# Nanobody variants against the putative sulfur carrier protein TM_0983

The target was the bacterial putative sulfur carrier protein TM_0983.

Target sequence: MAKYQVTKTLDVRGEVCPVPDVETKRALQNMKPGEILEVWIDYPMSKERIPETVKKLGHEVLEIEEVGPSEWKIYIKVK

Starting nanobody, numbered sequentially rather than by an antibody scheme: DVQLVESGGGLVQAGGSLRLSCAASGFSISDYFMYWGRQAPGKGREWVSGIDSGDGDTYYASSVKGRFTISRDNAKNTLYLQMNNLKPEDTALYYCATIMYSSGSVLRPKHYWGQGTQVTVSS

Backbone model:
Amino acid sequence: MAKYQVTKTLDVRGEVCPVPDVETKRALQNMKPGEILEVWIDYPMSKERIPETVKKLGHEVLEIEEVGPSEWKIYIKVK
Amino acid sequence: DVQLVESGGGLVQAGGSLRLSCAASGFSISDYFMYWGRQAPGKGREWVSGIDSGDGDTYYASSVKGRFTISRDNAKNTLYLQMNNLKPEDTALYYCATIMYSSGSVLRPKHYWGQGTQVTVSS
Repeated sequence: MAKYQVTKTLDVRGEVCPVPDVETKRALQNMKPGEILEVWIDYPMSKERIPETVKKLGHEVLEIEEVGPSEWKIYIKVK
Repeated sequence: DVQLVESGGGLVQAGGSLRLSCAASGFSISDYFMYWGRQAPGKGREWVSGIDSGDGDTYYASSVKGRFTISRDNAKNTLYLQMNNLKPEDTALYYCATIMYSSGSVLRPKHYWGQGTQVTVSS
């Protein structure tokens, strides 16, 4: 069973600063409170930048899951 | 119908300035992340500067920060890049670009680029 009921998935693997950050912000703008965004990244700096941006916008980072060498999923709950 | 047409390139001496324009059609630039990239001979594409949708936050590559300024005129649907204190290493084909999502269950960025405008900086 899936750990989270993901509402939207954004795949920003292969993208570098600032695209993962900017596109995460845009995806969140189109979501409702309580929904969960799953963001796929492979750029190490995004692992720090995206959580900082998400918290600044008032949303919650639920988990940063390492799914392979240099691959992560970030789960974000929209507030 | 997404179209991006760059202009304003040319030959300039080191220390000089140029202003690039990008006329967009088929979409509103205020709704999308807009950016400038460049490609020097024999090198891959390098992003240069971007401006976010909505609040209009600006972003710069470290190599151009303090020298280049991105801006937009939403009424003219036009993106600008003011380039000051130009250096020979700024020589490149400059292109304007945007990002849209692919269709499907997983949102994936799809980049759209114009044909570019050549900037050549002589020493």

All structures and binding outcomes here are predictions, with no experimental measurements behind them.

## Round 1: Leu107→Ile/Pro109→Arg

Leu107→Ile/Pro109→Arg moved predicted binding sharply downward from the starting design, the first template. In the template's CDR3, Leu107 lay against target Leu10 and formed backbone hydrogen bonds with target Thr9 and Asp11, while Pro109 rested on target Val12 and Glu15. The variant could not be placed reliably, so its contacts offered no explanation, and the template was kept.

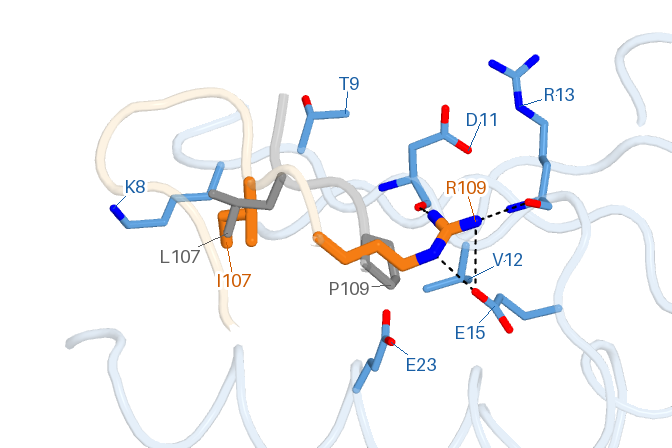
Pro109→Arg and Leu107→Ile near target Thr9, Asp11, Val12 and Glu15, with old side chains gray, new ones orange and target residues blue. Here and below, any dashes link polar atoms that lie close in one sampled model; some don't hold up in repeat predictions, and the text doesn't count them.

## Round 2: Ile99→Glu/Tyr101→Glu/Arg108→Leu

Variant Ile99→Glu/Tyr101→Glu/Arg108→Leu, modelled against the target, showed a large loss in affinity. In CDR3, Ile99 had contacted target Val19 and Glu23, Tyr101 had hydrogen-bonded to that glutamate, and Arg108 had formed a salt bridge with target Asp11. No dependable complex emerged. Adding acids and removing a base near acidic target residues may have caused repulsion, and the variant was dropped.

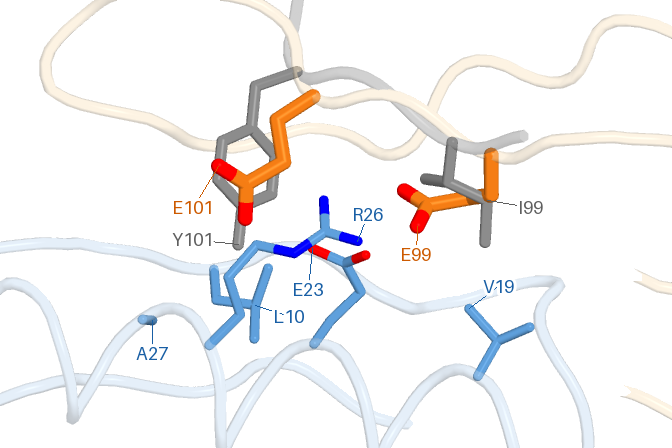
Tyr101→Glu and Ile99→Glu near target Val19, Glu23 and Arg26.

## Round 3: Phe33→Leu/Ile99→Trp/Leu107→His

Phe33→Leu/Ile99→Trp/Leu107→His was a large loss for predicted binding and was not retained. It altered hydrophobic packing in CDR1, where Phe33 had met target Val22, and in CDR3, where Ile99 and Leu107 had met target Val19 and Leu10. Tryptophan may have been too bulky at position 99, but the variant's placement was uncertain and no single replacement could be blamed.

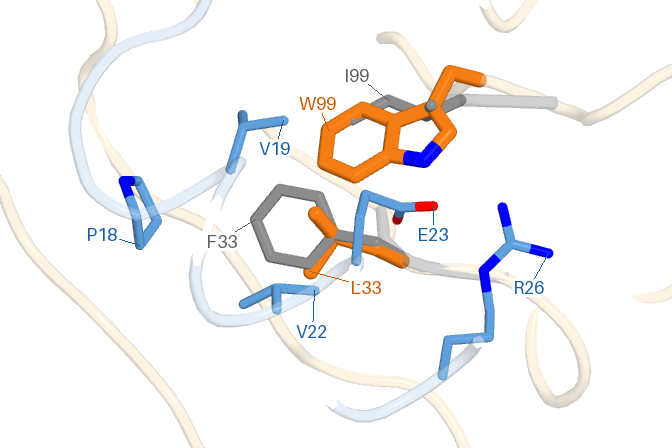
Ile99→Trp and Phe33→Leu, overlaid on the template's pose, near target Val19, Val22 and Glu23.

## Round 4: Tyr101→Arg

The Tyr101→Arg variant of the binder kept its predicted affinity. Tyrosine had hydrogen-bonded to target Glu23 and lain against target Leu10 and Arg26. Arginine formed a salt bridge with Glu23 and exchanged the Leu10 contact for one with target Ala27, but brought its positive charge close to Arg26. Attraction and repulsion plausibly offset each other, and the template kept tyrosine.

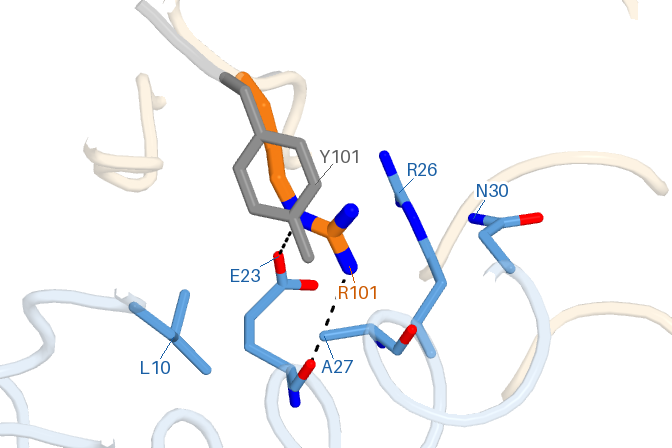
Tyr101→Arg among target Leu10, Glu23, Arg26 and Ala27.

## Round 5: Tyr32→His/Phe33→Tyr/Ser105→Pro

With Tyr32→His/Phe33→Tyr/Ser105→Pro, predicted binding moved upward. In CDR1, His32 hydrogen-bonded to target Arg26, which tyrosine had only grazed, and Tyr33 reached target Pro18 while remaining against target Val22. In CDR3, Pro105 brushed target Thr9, whereas serine had made no consistent contact. Fuller engagement of the target helix by CDR1 could account for the gain, although the contributions were not separated. All three replacements entered the template.

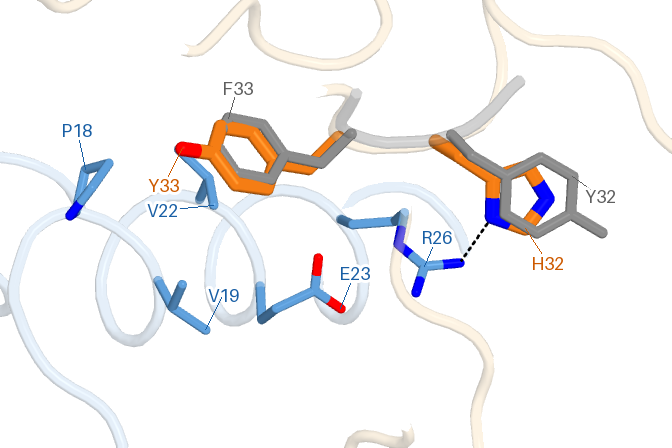
Phe33→Tyr and Tyr32→His facing target Pro18, Val22 and Arg26.

## Round 6: His32→Trp

Variant His32→Trp showed a loss in computed affinity. The indole lay against target Arg26 without histidine's hydrogen bond. Elsewhere, binder Tyr33, Asp52 and Ile99 lost their packing with target Pro18, Val22 and Glu23, respectively, although binder Pro109 gained contact with target Val12. These scattered changes suggested that the larger ring shifted the binder on the helix. His32 was retained.

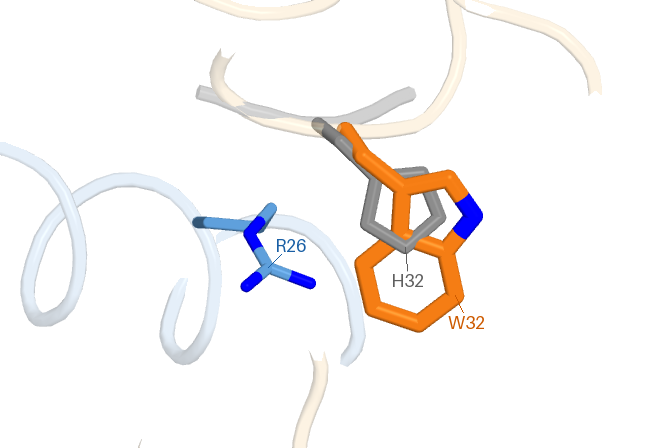
His32→Trp beside target Arg26.

## Round 7: Pro105→Ser/Val106→Ile

Pro105→Ser/Val106→Ile was binding-neutral in the predictions. Serine at CDR3 position 105 skimmed target Thr9 as proline had, and Ile106 covered the same target strand residues as valine, Thr9 and Trp40. A peripheral replacement and a conservative hydrophobic one apparently left the fit intact. The template was unchanged.

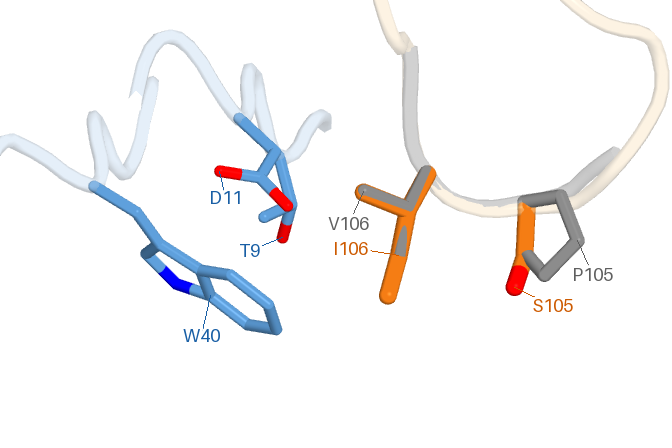
Val106→Ile and Pro105→Ser near target Thr9, Asp11 and Trp40.

## Round 8: Tyr101→Arg/Pro109→Leu

The Tyr101→Arg/Pro109→Leu variant held roughly the same modelled affinity. Arg101 stayed against the like-charged target Arg26 but gave up tyrosine's contacts with target Leu10 and Glu23. Leu109 kept proline's contact with target Glu15 and also reached Glu23. Nearby, binder Pro105 gained a backbone hydrogen bond with target Thr9, while binder Val106 and Arg108 lost packing with target Trp40 and Asp11. The changes seemed to balance, and neither replacement was adopted.

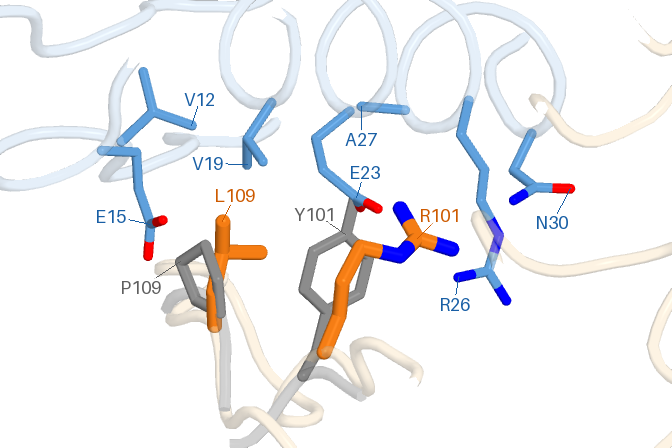
Tyr101→Arg and Pro109→Leu near target Glu15, Glu23 and Arg26.

## Round 9: Asp52→Phe/Arg108→Tyr

Asp52→Phe/Arg108→Tyr sent predicted binding steeply downward. It removed the salt bridges from CDR2 Asp52 to target Lys25 and from CDR3 Arg108 to target Asp11. Phe52 spread across target Val22, Lys25, Arg26 and Gln29, and Tyr108 still touched Asp11, while binder Tyr33 lost target Pro18. Broader packing apparently could not substitute for complementary charges, though the cost of each replacement was unresolved. The template stood.

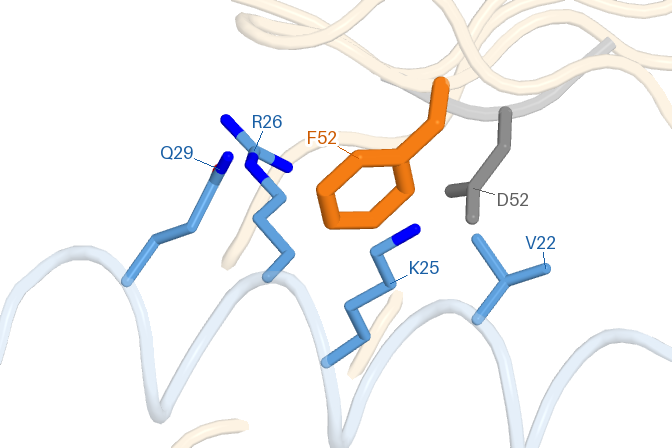
Asp52→Phe facing target Val22, Lys25, Arg26 and Gln29.

## Round 10: Gly54→Val

Variant Gly54→Val, modelled against the target, showed a gain in affinity. Lacking a side chain, this CDR2 glycine had scarcely reached target Gln29, whereas valine settled against Lys25, Arg26 and Gln29 on the target helix. These polar residues have long aliphatic stems, which a small hydrophobic group probably covered without sacrificing a salt bridge. Val54 joined the template.

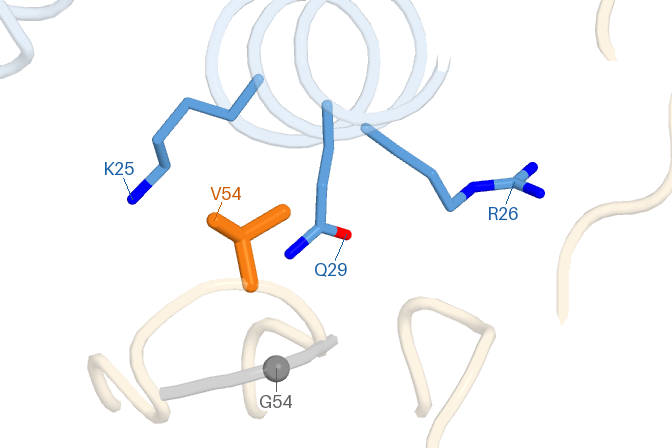
Gly54→Val beside target Lys25, Arg26 and Gln29.

## Round 11: His32→Trp/Ile99→His

His32→Trp/Ile99→His was a large loss for computed binding. Trp32 leaned on target Arg26, which His32 touched only lightly in this template. His99 remained against target Val19 and Glu23 and hydrogen-bonded to the latter, but lost the bond between isoleucine's backbone and Arg26. Since Trp32 alone had cost less in an earlier template, a polar ring at position 99 probably added to the damage. Both replacements were discarded.

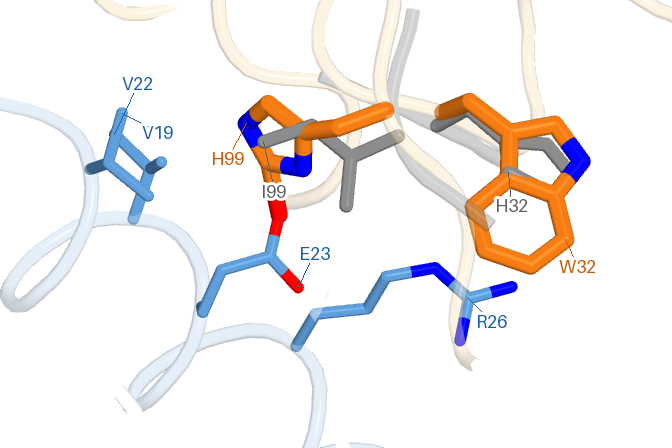
Ile99→His and His32→Trp near target Val19, Glu23 and Arg26.

## Round 12: Tyr101→Trp/Val106→Ile

The Tyr101→Trp/Val106→Ile variant gained predicted affinity and became the template. Trp101 preserved the hydrogen bond to target Glu23 and the packing against target Arg26, and contacted target Ala27 instead of Leu10. Ile106 met target Thr9 and Trp40, as valine had. Because Ile106 had been part of a neutral pair in round 7, the broad, uncharged indole was the likelier source of the gain.

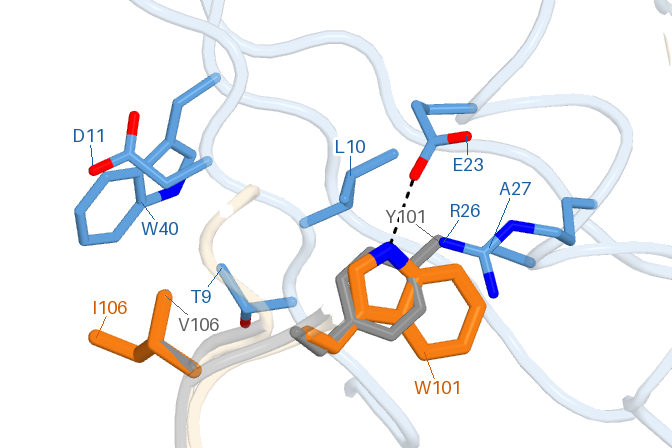
Tyr101→Trp and Val106→Ile near target Thr9, Glu23, Arg26, Ala27 and Trp40.

## Round 13: His32→Asn

His32→Asn moved predicted binding in neither direction. Histidine had hydrogen-bonded to target Arg26 in this template, while the smaller asparagine made only marginal contact. That bond therefore seemed dispensable, and the penalty for Trp32 in round 6 was more plausibly due to bulk. The template kept histidine.

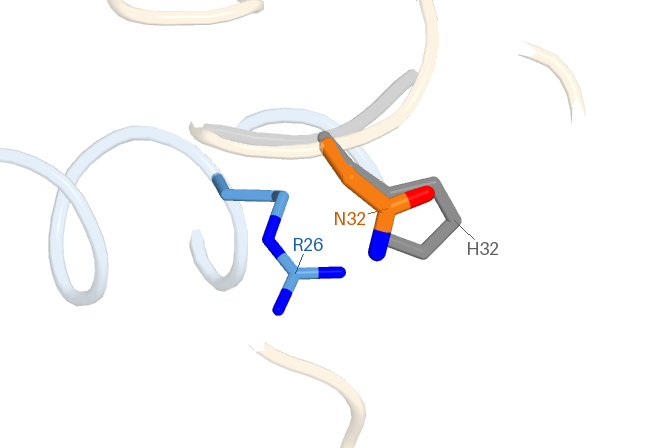
His32→Asn beside target Arg26.

## Round 14: Tyr59→Leu

Variant Tyr59→Leu showed no appreciable change in computed affinity. The CDR2 tyrosine had covered target Pro18 and Val22, whereas leucine reached only Pro18, and binder Asp52 shifted its packing from Val22 to target Lys25. Hydrophobic contact with the proline appeared sufficient without an aromatic ring. Tyr59 was retained.

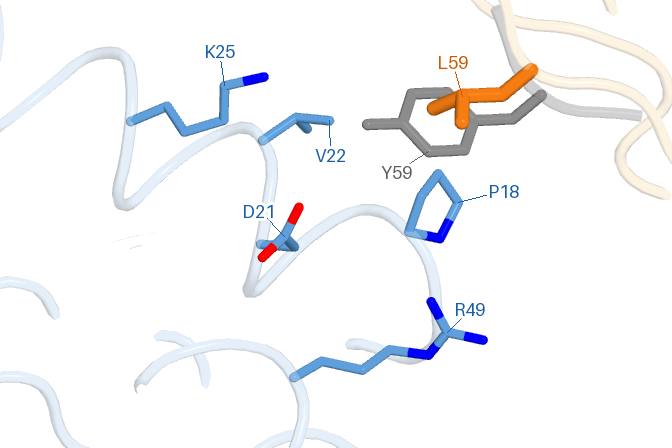
Tyr59→Leu near target Pro18, Val22 and Lys25.

## Round 15: Asp52→Gln/Leu107→Tyr

Asp52→Gln/Leu107→Tyr was a large loss for predicted binding and was set aside. Gln52 reduced the salt bridge with target Lys25 to a hydrogen bond. Tyr107 preserved the backbone pairing with target Thr9 and Asp11, but its side chain met target Lys8 instead of Leu10. Binder Trp101 picked up contacts with Lys8 and Leu10, while binder Ile99 lost its backbone bond to target Arg26. As in round 9, removing the charge at position 52 was a possible cause, but so was disturbance of CDR3.

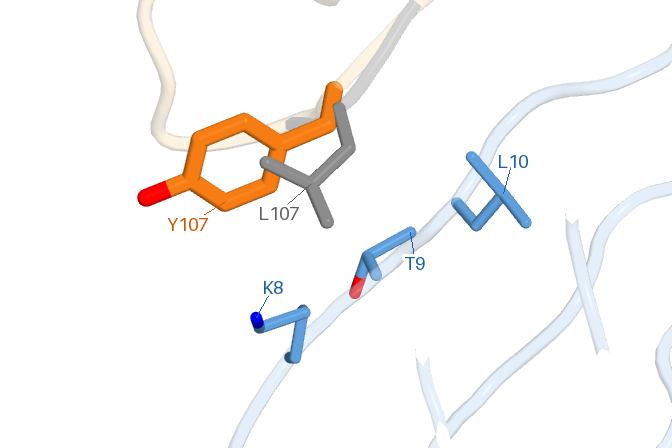
Leu107→Tyr alongside target Lys8, Thr9 and Leu10.

## Round 16: Pro109→Leu

The Pro109→Leu variant kept its modelled affinity. Leucine maintained contact with target Glu15 and extended to target Glu23, while neighbouring binder Arg108 lost its packing against target Asp11. Extra hydrocarbon beside acidic side chains presumably offered little, consistent with round 8. Proline stayed in the template.

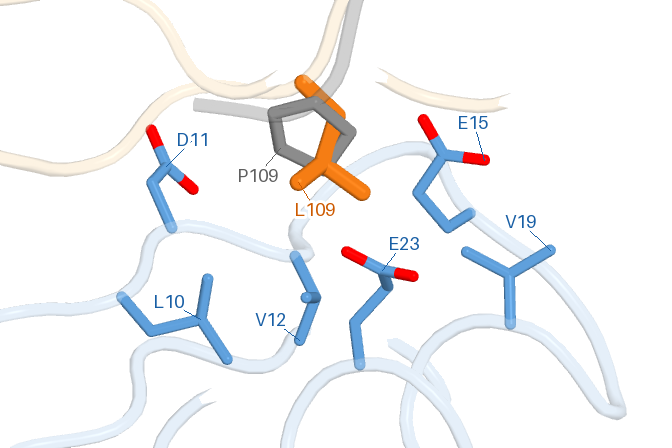
Pro109→Leu near target Asp11, Glu15 and Glu23.

## Round 17: Trp101→Arg

With Trp101→Arg, predicted binding moved downward. Arginine formed a salt bridge with target Glu23, but lost the contact with target Ala27 and placed a positive charge beside target Arg26. Arginine had matched tyrosine in round 4, so its shortfall here supported a specific advantage for tryptophan, which could bond to the glutamate without repelling Arg26. Trp101 was kept.

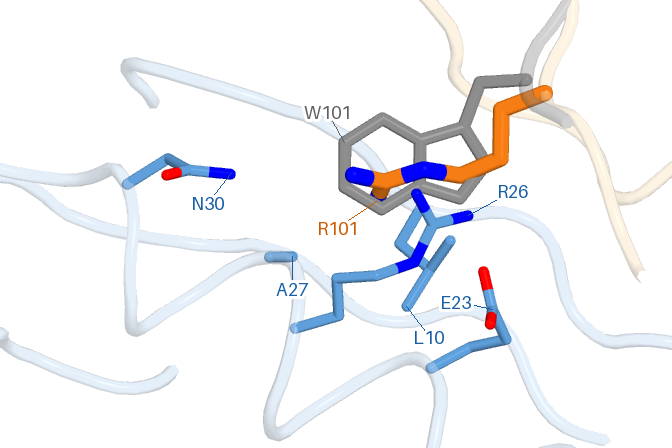
Trp101→Arg among target Glu23, Arg26 and Ala27.

## Round 18: Val54→Leu/Trp101→Gln/Pro105→Ser

Variant Val54→Leu/Trp101→Gln/Pro105→Ser, modelled against the target, showed a loss in affinity. Leu54 met target Lys25 and Gln29 as valine did, and Ser105 added a backbone hydrogen bond with target Thr9. Gln101 still engaged target Glu23 and Arg26 but no longer reached Ala27, and binder Ile106 and Arg108 lost packing with target Trp40 and Asp11. Reduced CDR3 packing may have outweighed the added hydrogen bonding. The template was unchanged.

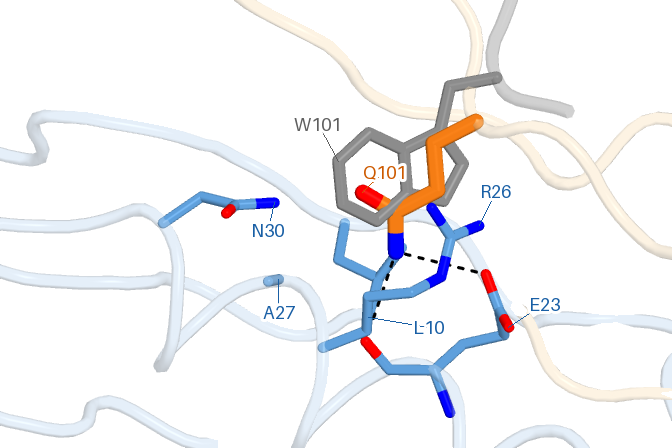
Trp101→Gln among target Glu23, Arg26 and Ala27.

## Round 19: Asp55→Glu/Trp101→Gln

Asp55→Glu/Trp101→Gln was a loss for predicted binding and was not adopted. In CDR2, Asp55 had formed a salt bridge with target Lys25; the longer glutamate lost it despite having the same charge, and only grazed target Leu57. Gln101 again bonded to target Glu23 but missed target Ala27. Either replacement could have contributed, although every variant that removed Trp101 had ranked below its template.

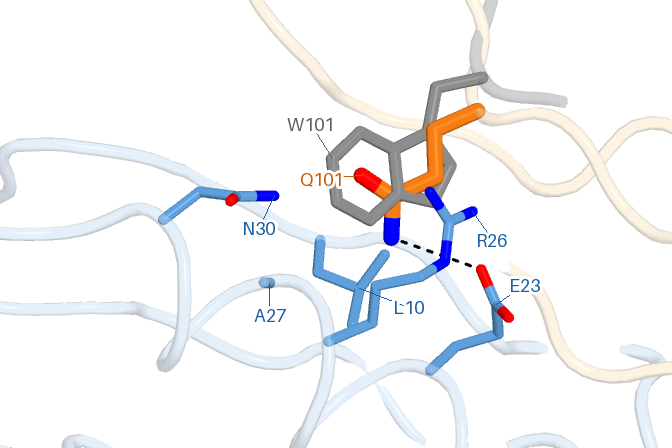
Trp101→Gln near target Leu10, Glu23, Arg26 and Ala27.

## Final design: Tyr32→His/Phe33→Tyr/Gly54→Val/Tyr101→Trp/Ser105→Pro/Val106→Ile

The template from round 12 was the best design overall, with predicted binding far above that of the starting nanobody and a confidently modelled interface.

Final sequence: DVQLVESGGGLVQAGGSLRLSCAASGFSISDHYMYWGRQAPGKGREWVSGIDSVDGDTYYASSVKGRFTISRDNAKNTLYLQMNNLKPEDTALYYCATIMWSSGPILRPKHYWGQGTQVTVSS

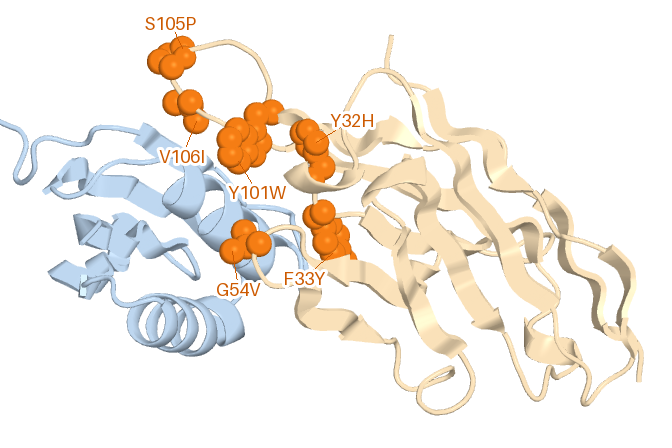
The final complex, with the target pale blue, the binder pale orange and side chains that differ from the start as orange spheres.

## What the predictions favored

Along the target helix, the predictions favored uncharged side chains that added packing while preserving polar pairings. The best-supported choices were valine at binder position 54, against target Lys25 and Gln29, and tryptophan at 101, bonded to target Glu23 and lying over Arg26 and Ala27. Binder Tyr33, Tyr59, Ile99 and framework Trp47 together covered the target's hydrophobic patch of Pro18, Val19 and Val22.

The favored designs also kept binder Asp52, Asp55 and Asp57 around target Lys25, Arg108 paired with target Asp11, and His111 bonded to target Glu15. Binder Leu107 joined the target strand through its backbone and rested its aliphatic side chain on target Leu10. Every variant altering binder position 52, 99, 107 or 108 fared far worse, although each carried several replacements, so their individual importance remained an inference.

Asparagine at binder position 32 and leucine at 59 or 109 were tolerated without predicted benefit. The predictions argued against tryptophan at 32 and against exchanging Trp101 for arginine. On the evidence of combined replacements, they also disfavored glutamine at 101, charged or aromatic side chains at 99, and giving up salt bridges for extra packing.